# Nanobody design against a bacterial YciI family protein

The starting design is a nanobody (VHH) that sits on its target, a bacterial YciI family protein, mainly through CDR2 and CDR3.

Target sequence: MRFLTMVKGSENAGQPPQSLMEAIGKLGEEATIAGVLVETGALGPSGLGARIRIGGGKLDVTDGAFGEGTELVGGYAVYEVESKEEALHWGRRFAQLHADHWPEWTGEVEIRQVVFRQ

Starting nanobody: QVQLQESGGGLVMTGGSLRLSCAVSGRTSDIQVYAWFRQAPGKEREFVSGMIVFNGNTYSADSVKDRFTISRDKTKNTVYLQMNSLKPEDTAVYYCAAAEQVGYGGGFSRYQMDYWGQGTQVTVSS

In silico complex, binder last:
């Protein structure tokens, strides 16, 4: 089973603590060694992106920054695991590192099953 | 398409300082991460210090925090590791690494590096 994990937060949260980044790196190595980490990456700032809203038969294109106060996906990981419970195990560990090393940060880890056909 | 060449290693006394250089050549416009790793005899290659290019943020492992600093000179296409207050446990082969994508959670994993240098030996004597 394949799950997309997305971490969401404010673009204005500041630089993460060094202890958090070290711990995240080690968790990523552990997931790689376990054979469950299919793909991962960070997303650039919204100023380098675009948003297309669709409604009423019309498109509204935002080219660049998406506005203040918006929680945005800052990074992702794709896990190949045997169950949702395993995906939640990896996601909870990632979230717990933020709670432990950066308690003033707020954000969200969203975990969604990727449904695909061969 | 990217080549990394370390230099500046050698023998140094405990408490001394050393600056490692990493000459970066080839197609560098797509690089998003520069990092230093090290490998001591009988140990796994471990993260030392890293830089995320698009925001300039730098990070160091807790074992070298406040002693080692990564920096970059864009005009020379060179990445540096400034090592201060060296200890015998810092003895290792030091590797420059680069990646075209920022890795897992913004962290630095040796498995996510796309390019590696050949390494330079640093030996810290008592």
């Amino acid at each position: 089973m394949r799950f997309l994990t997305m971490v969401k937060g404010s673009e204005n949260a500041g630089q993460p603590p060094q202890s958090l980044m070290e711990a995240i790196g080690k968790l990523g190595e552990e997931a790689t060694i376990a054979g469950v980490l299919v793909e991962t990456g960070a997303l650039g700032p919204s100023g380098l992106g675009a948003r297309i809203r669709i409604g009423g038969g019309k498109l509204d294109v935002t080219d660049g920054a998406f506005g203040e106060g918006t929680e945005l996906v800052g990074g992702y990981a794709v896990y190949e695991v045997e169950s949702k419970e395993e995906a939640l195990h990896w996601g909870r560990r990632f979230a717990q590192l933020h709670a432990d090393h950066w308690p003033e940060w707020t954000g969200e880890v969203e975990i969604r099953q990727v449904v695909f056909r061969q | 398409q990217v080549q990394l060449q370390e230099s500046g290693g050698g023998l140094v006394m405990t408490g001394g300082s050393l600056r490692l250089s990493c000459a970066v050549s080839g197609r560098t416009s797509d690089i998003q991460v520069y990092a230093w790793f090290r490998q001591a005899p009988g140990k796994e290659r471990e993260f030392v210090s890293g830089m995320i290019v698009f925001n300039g943020n730098t990070y160091s492992a807790d074992s070298v925090k406040d002693r080692f600093t990564i920096s970059r000179d864009k005009t020379k296409n060179t990445v540096y590791l400034q090592m201060n207050s060296l200890k015998p446990e810092d003895t290792a082969v030091y590797y420059c690494a680069a990646a075209e994508q920022v890795g897992y959670g913004g962290g630095f994993s040796r498995y996510q590096m796309d390019y590696w240098g050949q390494g330079t030996q640093v030996t810290v004597s008592s």

CDR2 residues Asn57, Thr58 and Tyr59 gather around target Gln15, while Phe54 rests on target Pro45. Framework residues Ser60 and Asp62 make backbone hydrogen bonds to target Gln18 and Glu22. In CDR3, Val102 pairs with a target strand, Tyr104 reaches between helices and strands, and residues 109–111 meet the helix carrying target Glu29.

Every verdict on binding comes from a computed assessment of a predicted structure, with nothing measured. Numbering is sequential along each chain, not by an antibody scheme. Each round changes the parent, the best nanobody so far.

## 1. Asn57→Gly + Val102→Leu

In the parent, Asn57 lies against target Gln15, and Val102 touches target Ala42 and shares a backbone hydrogen bond with it. The variant is a poorer predicted binder and is dropped. Leu102 keeps both interactions, but Gly57 only grazes target Gln15, and neighbouring Thr58 loses its hydrogen bond there. A looser CDR2 may be responsible, though neither change is tested alone.

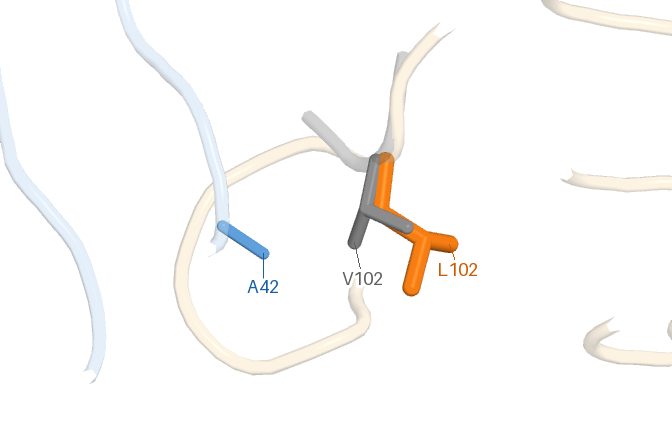
Val102→Leu beside target Ala42, with the old side chain gray, the new one orange and the target residue blue. Only one of the repeated predictions is pictured each time, with dashes for its possible hydrogen bonds; the text counts only contacts that most of the models share.

## 2. Val102→Trp

Valine's place against target Ala42 goes to a large aromatic residue. Predicted affinity is higher, and Trp102 is carried forward. It touches target Met21 as well as Ala42, although the backbone hydrogen bond is lost. Binder Tyr104 shifts toward target Val7 and Met21, and binder Phe54 picks up target Leu48. The broad indole probably helps by covering nonpolar surface beyond valine's reach.

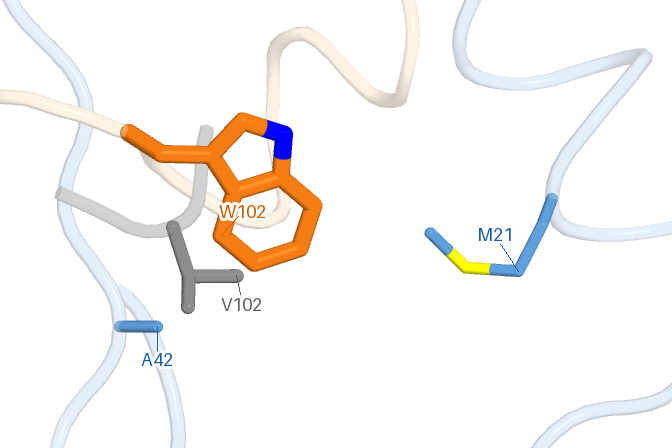
Val102→Trp with target Met21 and Ala42.

## 3. Ser109→Thr + Arg110→Phe

Both original residues contact target Glu29, Arg110 through a salt bridge. This pair makes a much poorer predicted binder, so the parent stays. The variant cannot be placed reliably on the target. Removing the glutamate's positive partner is a plausible cause, but the branched threonine could also contribute.

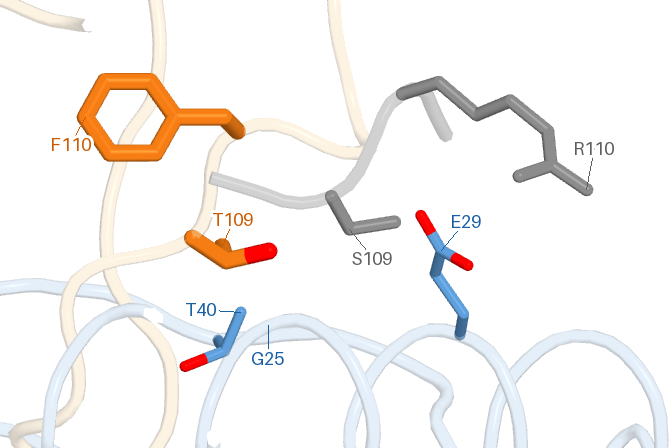
Ser109→Thr + Arg110→Phe laid onto the parent's pose, near target Gly25, Glu29 and Thr40.

## 4. Gly103→Ser

Gly103 skims the target strand at Thr40, Gly41 and Ala42. With serine, predicted affinity is far lower, and the change is discarded. No dependable binding arrangement emerges. The loop may need glycine's backbone flexibility here, or may pass too close to the strand to take a side chain comfortably.

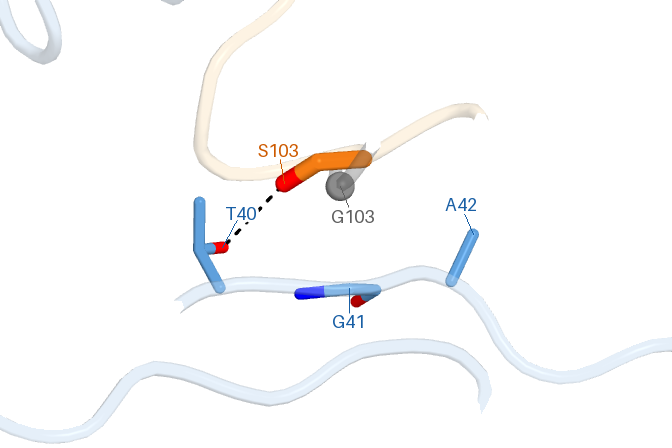
Gly103→Ser beside target Thr40, Gly41 and Ala42.

## 5. Thr58→Ile + Tyr104→Asp

Thr58 bonds through its backbone to target Gln15. Tyr104 nestles among target Val7, Met21, Ile24, Phe94 and His98, hydrogen bonding to the histidine. The result is a much poorer predicted binder and is not kept.

Ile58 preserves the backbone bond, whereas Asp104 makes only glancing contacts. New hydrogen bonds from binder Gln101 and Trp102 do not compensate. The likelier cause is the exchange of an aromatic ring for a short, charged group in a largely hydrophobic pocket.

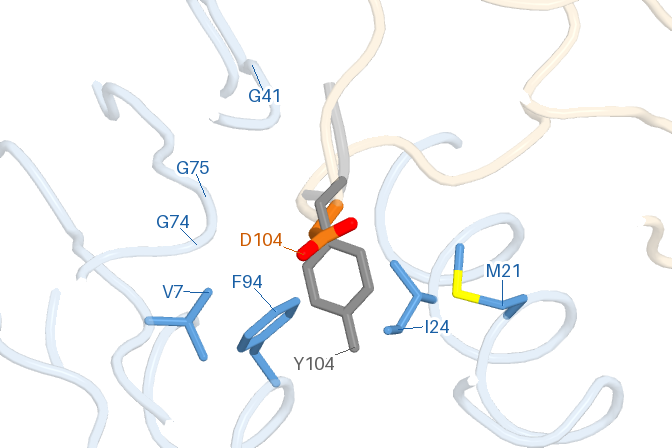
Tyr104→Asp among target residues including Val7, Met21, Ile24 and Phe94.

## 6. Gly103→Ala + Arg110→Val

Gly103 brushes target residues 40–42, and Arg110 forms the salt bridge to target Glu29. Predicted affinity is much lower, leaving the parent in place. Without a reliable model of the complex, new contacts cannot be read. Either the added methyl group beside the strand or the lost charge pair could be responsible.

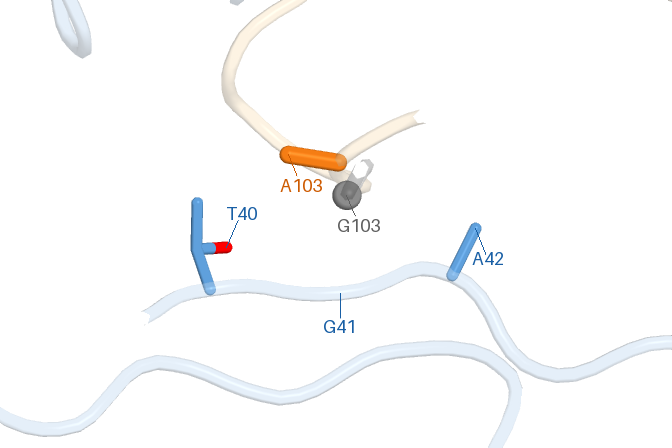
Gly103→Ala next to target Thr40, Gly41 and Ala42.

## 7. Phe108→Tyr

This round adds a hydroxyl to a CDR3 ring that rests on target Met21. It yields a far poorer predicted binder, and phenylalanine stays. Tyr108 still touches target Met21, adds a backbone hydrogen bond with it and reaches target Glu22. However, binder Asn57, Thr58 and Tyr59 each lose an interaction, suggesting that accommodating the hydroxyl unsettles CDR2.

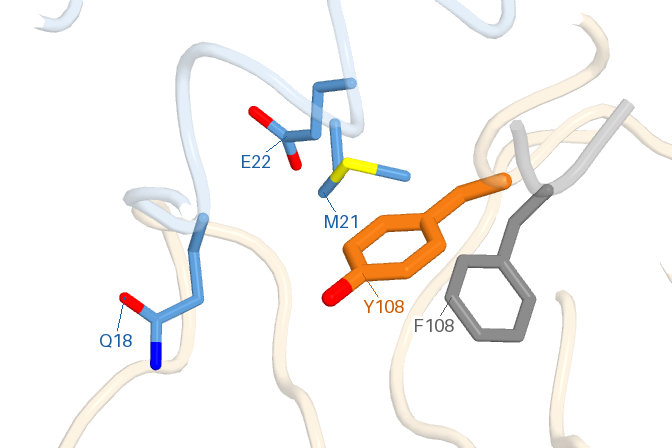
Phe108→Tyr with target Gln18, Met21 and Glu22.

## 8. Phe108→Leu + Tyr111→Arg

Phe108 contacts target Met21, while Tyr111 lies along target Glu29, Thr32 and Ile33. Far lower predicted affinity rules out the pair, and the variant's placement is uncertain. Arginine might in principle pair with the glutamate, but losing both aromatic rings probably costs too much packing. The share of each change is unknown.

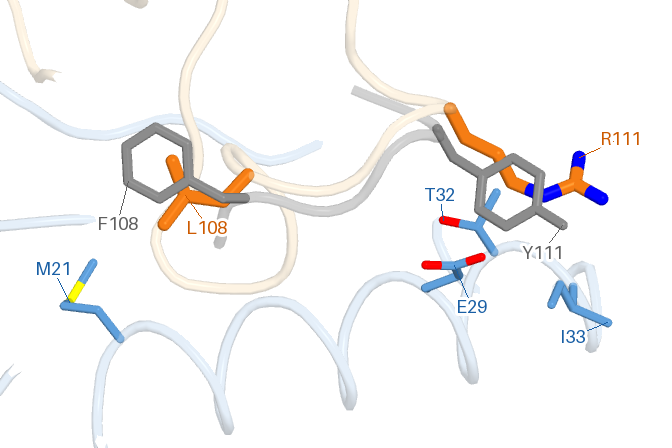
Phe108→Leu + Tyr111→Arg with target Met21, Glu29, Thr32 and Ile33.

## 9. Gly103→Phe

An aromatic residue replaces the glycine that lightly touches target Thr40, Gly41 and Ala42. The variant, a much poorer predicted binder, is set aside. It has no trustworthy position on the target. Since small, polar serine fares similarly, limited room or backbone geometry seems a better explanation than polarity.

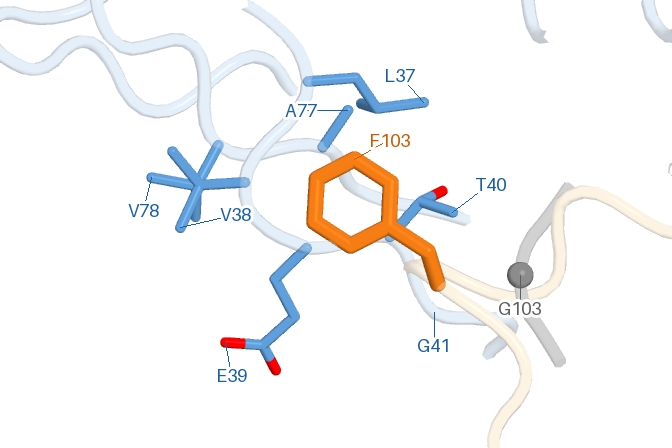
Gly103→Phe laid onto the parent's pose, near target residues 37–41, Ala77 and Val78.

## 10. Tyr111→Phe + Met113→Phe

Tyr111 covers target Glu29, Thr32 and Ile33, while Met113 has no consistent contact with the target. Together the changes give a better predicted binder, which becomes the parent. Phe111 covers the same residues, Phe113 also lacks a steady contact, and binder Glu44 now approaches the like-charged target Glu29. These contacts do not explain the gain, although an effect on CDR3's shape is possible.

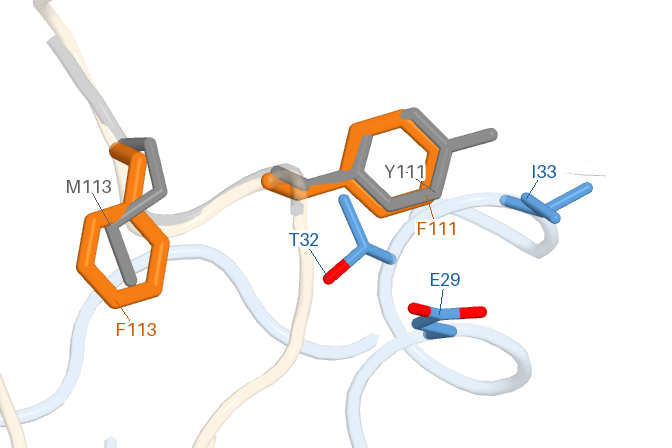
Tyr111→Phe + Met113→Phe with target Glu29, Thr32 and Ile33.

## 11. Gly103→Asn

Gly103, still in faint contact with target residues 40–42, receives an amide side chain. Predicted affinity comes out much lower, so glycine is retained. Asn103 lies against that stretch and hydrogen bonds to target Thr40, but binder Trp102 loses target Ala42 and binder Phe54 loses target Pro45. Making room for a side chain here appears to disturb the wider fit.

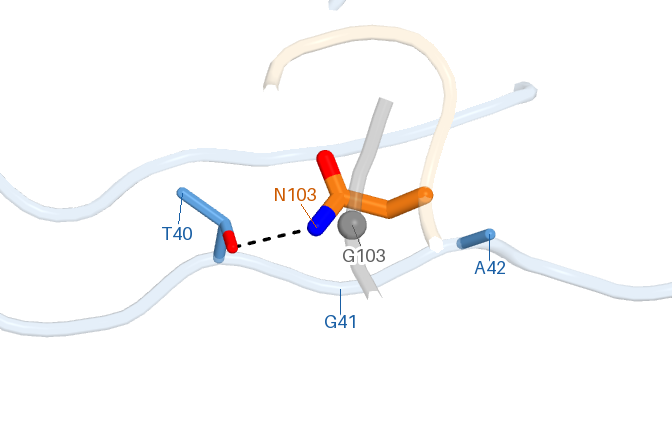
Gly103→Asn alongside target Thr40, Gly41 and Ala42.

## 12. Thr58→Ile + Phe111→Tyr

Thr58 makes its backbone bond to target Gln15, and Phe111 sits on target Glu29, Thr32 and Ile33. The combination is a poorer predicted binder and goes no further. Both new residues keep those contacts, though binder Arg110 packs less closely against target Glu29. This fits a preference for phenylalanine at 111, but Ile58 could equally account for it.

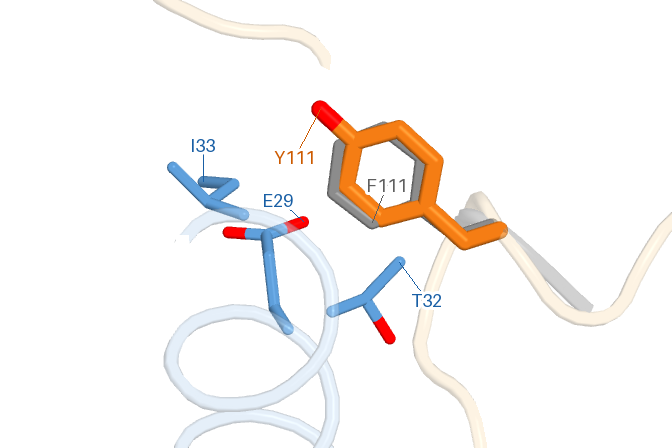
Phe111→Tyr against target Glu29, Thr32 and Ile33.

## 13. Ser109→Tyr

In this parent, Ser109 touches target Gly25. Tyrosine brings much lower predicted affinity and is not adopted. Its ring extends to target Gly28 and Glu29, but binder Phe108 loses target Met21 and binder Arg110 loses its backbone bond to target Glu29. The extra bulk probably levers its neighbours away from the helix.

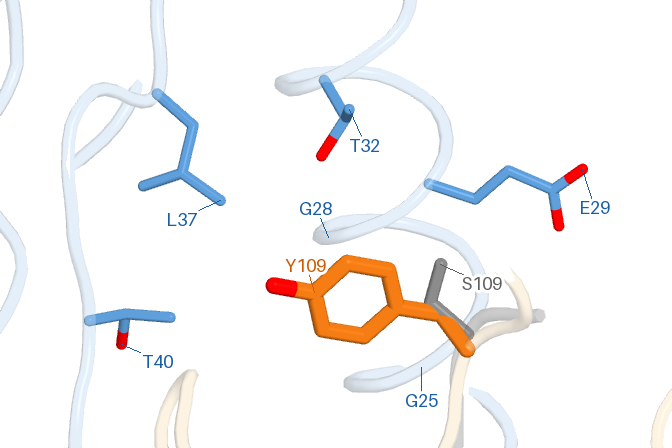
Ser109→Tyr near target residues including Gly25, Gly28 and Glu29.

## 14. Gly105→Leu + Gly106→Ala

Gly105 makes a backbone hydrogen bond to target Thr40, and Gly106 grazes target Ile24, Gly25, Gly28, Leu37 and Thr40. The variant has higher predicted affinity, and both changes are carried forward. Leu105 gives up that bond but fits against target Thr5, Gly75, Tyr76, Ala77 and Phe94, while Ala106 remains in light contact. Binder Trp102 gains a backbone bond with target Ala42. Leucine filling hydrophobic space is the likely benefit, though alanine may also steady the loop.

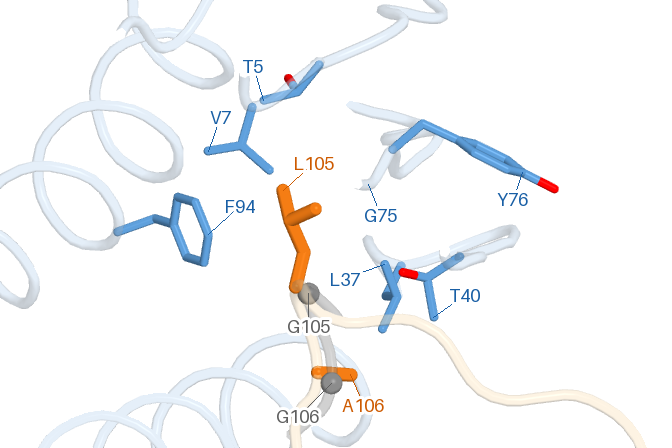
Gly105→Leu + Gly106→Ala with target residues including Thr5, Thr40, Gly75, Tyr76 and Phe94.

## 15. Trp102→Val + Leu105→Asp

Trp102 spans target Met21 and Ala42, and Leu105 contacts target Thr5, residues 75–77 and Phe94. Replacing them makes a far poorer predicted binder, so the parent stands. Val102 holds only target Ala42. Asp105 hydrogen bonds to target Thr40 and Tyr79, but its packing shrinks to target Ala77 and Phe94. Reduced nonpolar contact and the cost of burying a charge probably outweigh the new bonds.

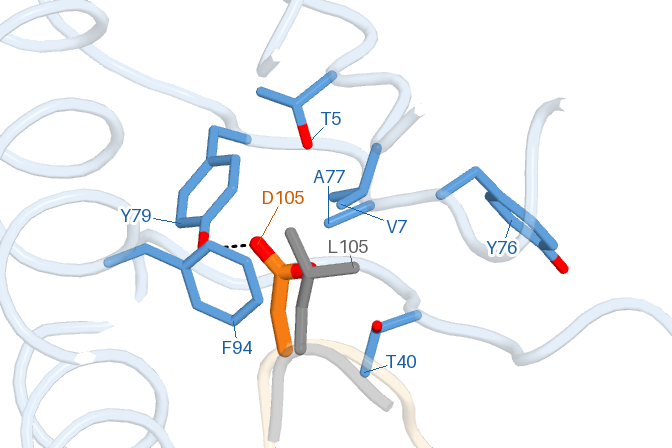
Leu105→Asp with target residues including Thr40, Ala77, Tyr79 and Phe94.

## The final design

The best design comes from round 14 and carries Val102→Trp + Gly105→Leu + Gly106→Ala + Tyr111→Phe + Met113→Phe. It is a far better predicted binder than the start, with a confidently modelled interface.

Final sequence: QVQLQESGGGLVMTGGSLRLSCAVSGRTSDIQVYAWFRQAPGKEREFVSGMIVFNGNTYSADSVKDRFTISRDKTKNTVYLQMNSLKPEDTAVYYCAAAEQWGYLAGFSRFQFDYWGQGTQVTVSS

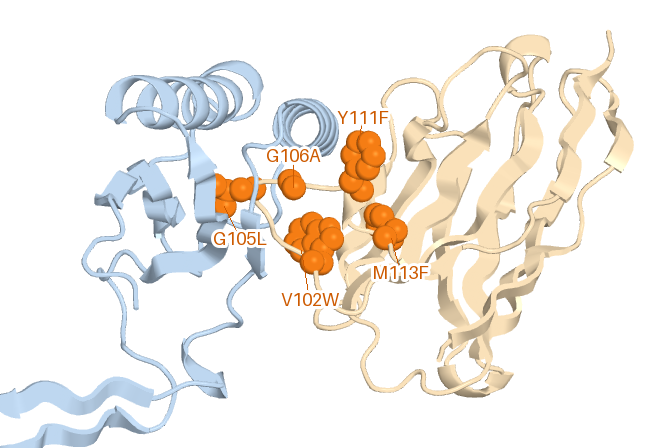
The final complex, with the target pale blue, the binder pale orange and side chains that differ from the start as orange spheres.

## What this target wants from a binder

The predictions favor a hydrophobic CDR3 fitted between the target's helices and strands. Binder Trp102 bridges target Met21 and Ala42 and is the only improvement shown in isolation. Binder Tyr104 and Leu105 fill the space around target Phe94, and paired changes that put aspartate at either position fare badly.

Along the helix, the favored arrangement is binder Phe108 on target Met21, a small serine at binder position 109, binder Arg110 paired with target Glu29, and binder Phe111 over target Thr32 and Ile33. Binder residues 57–59 support this by holding target Gln15.

The predictions also favor keeping binder Gly103 and avoiding tyrosine at 108 or 109. At each of these positions, a larger residue can gain local contacts while others are lost elsewhere, and predicted affinity falls sharply.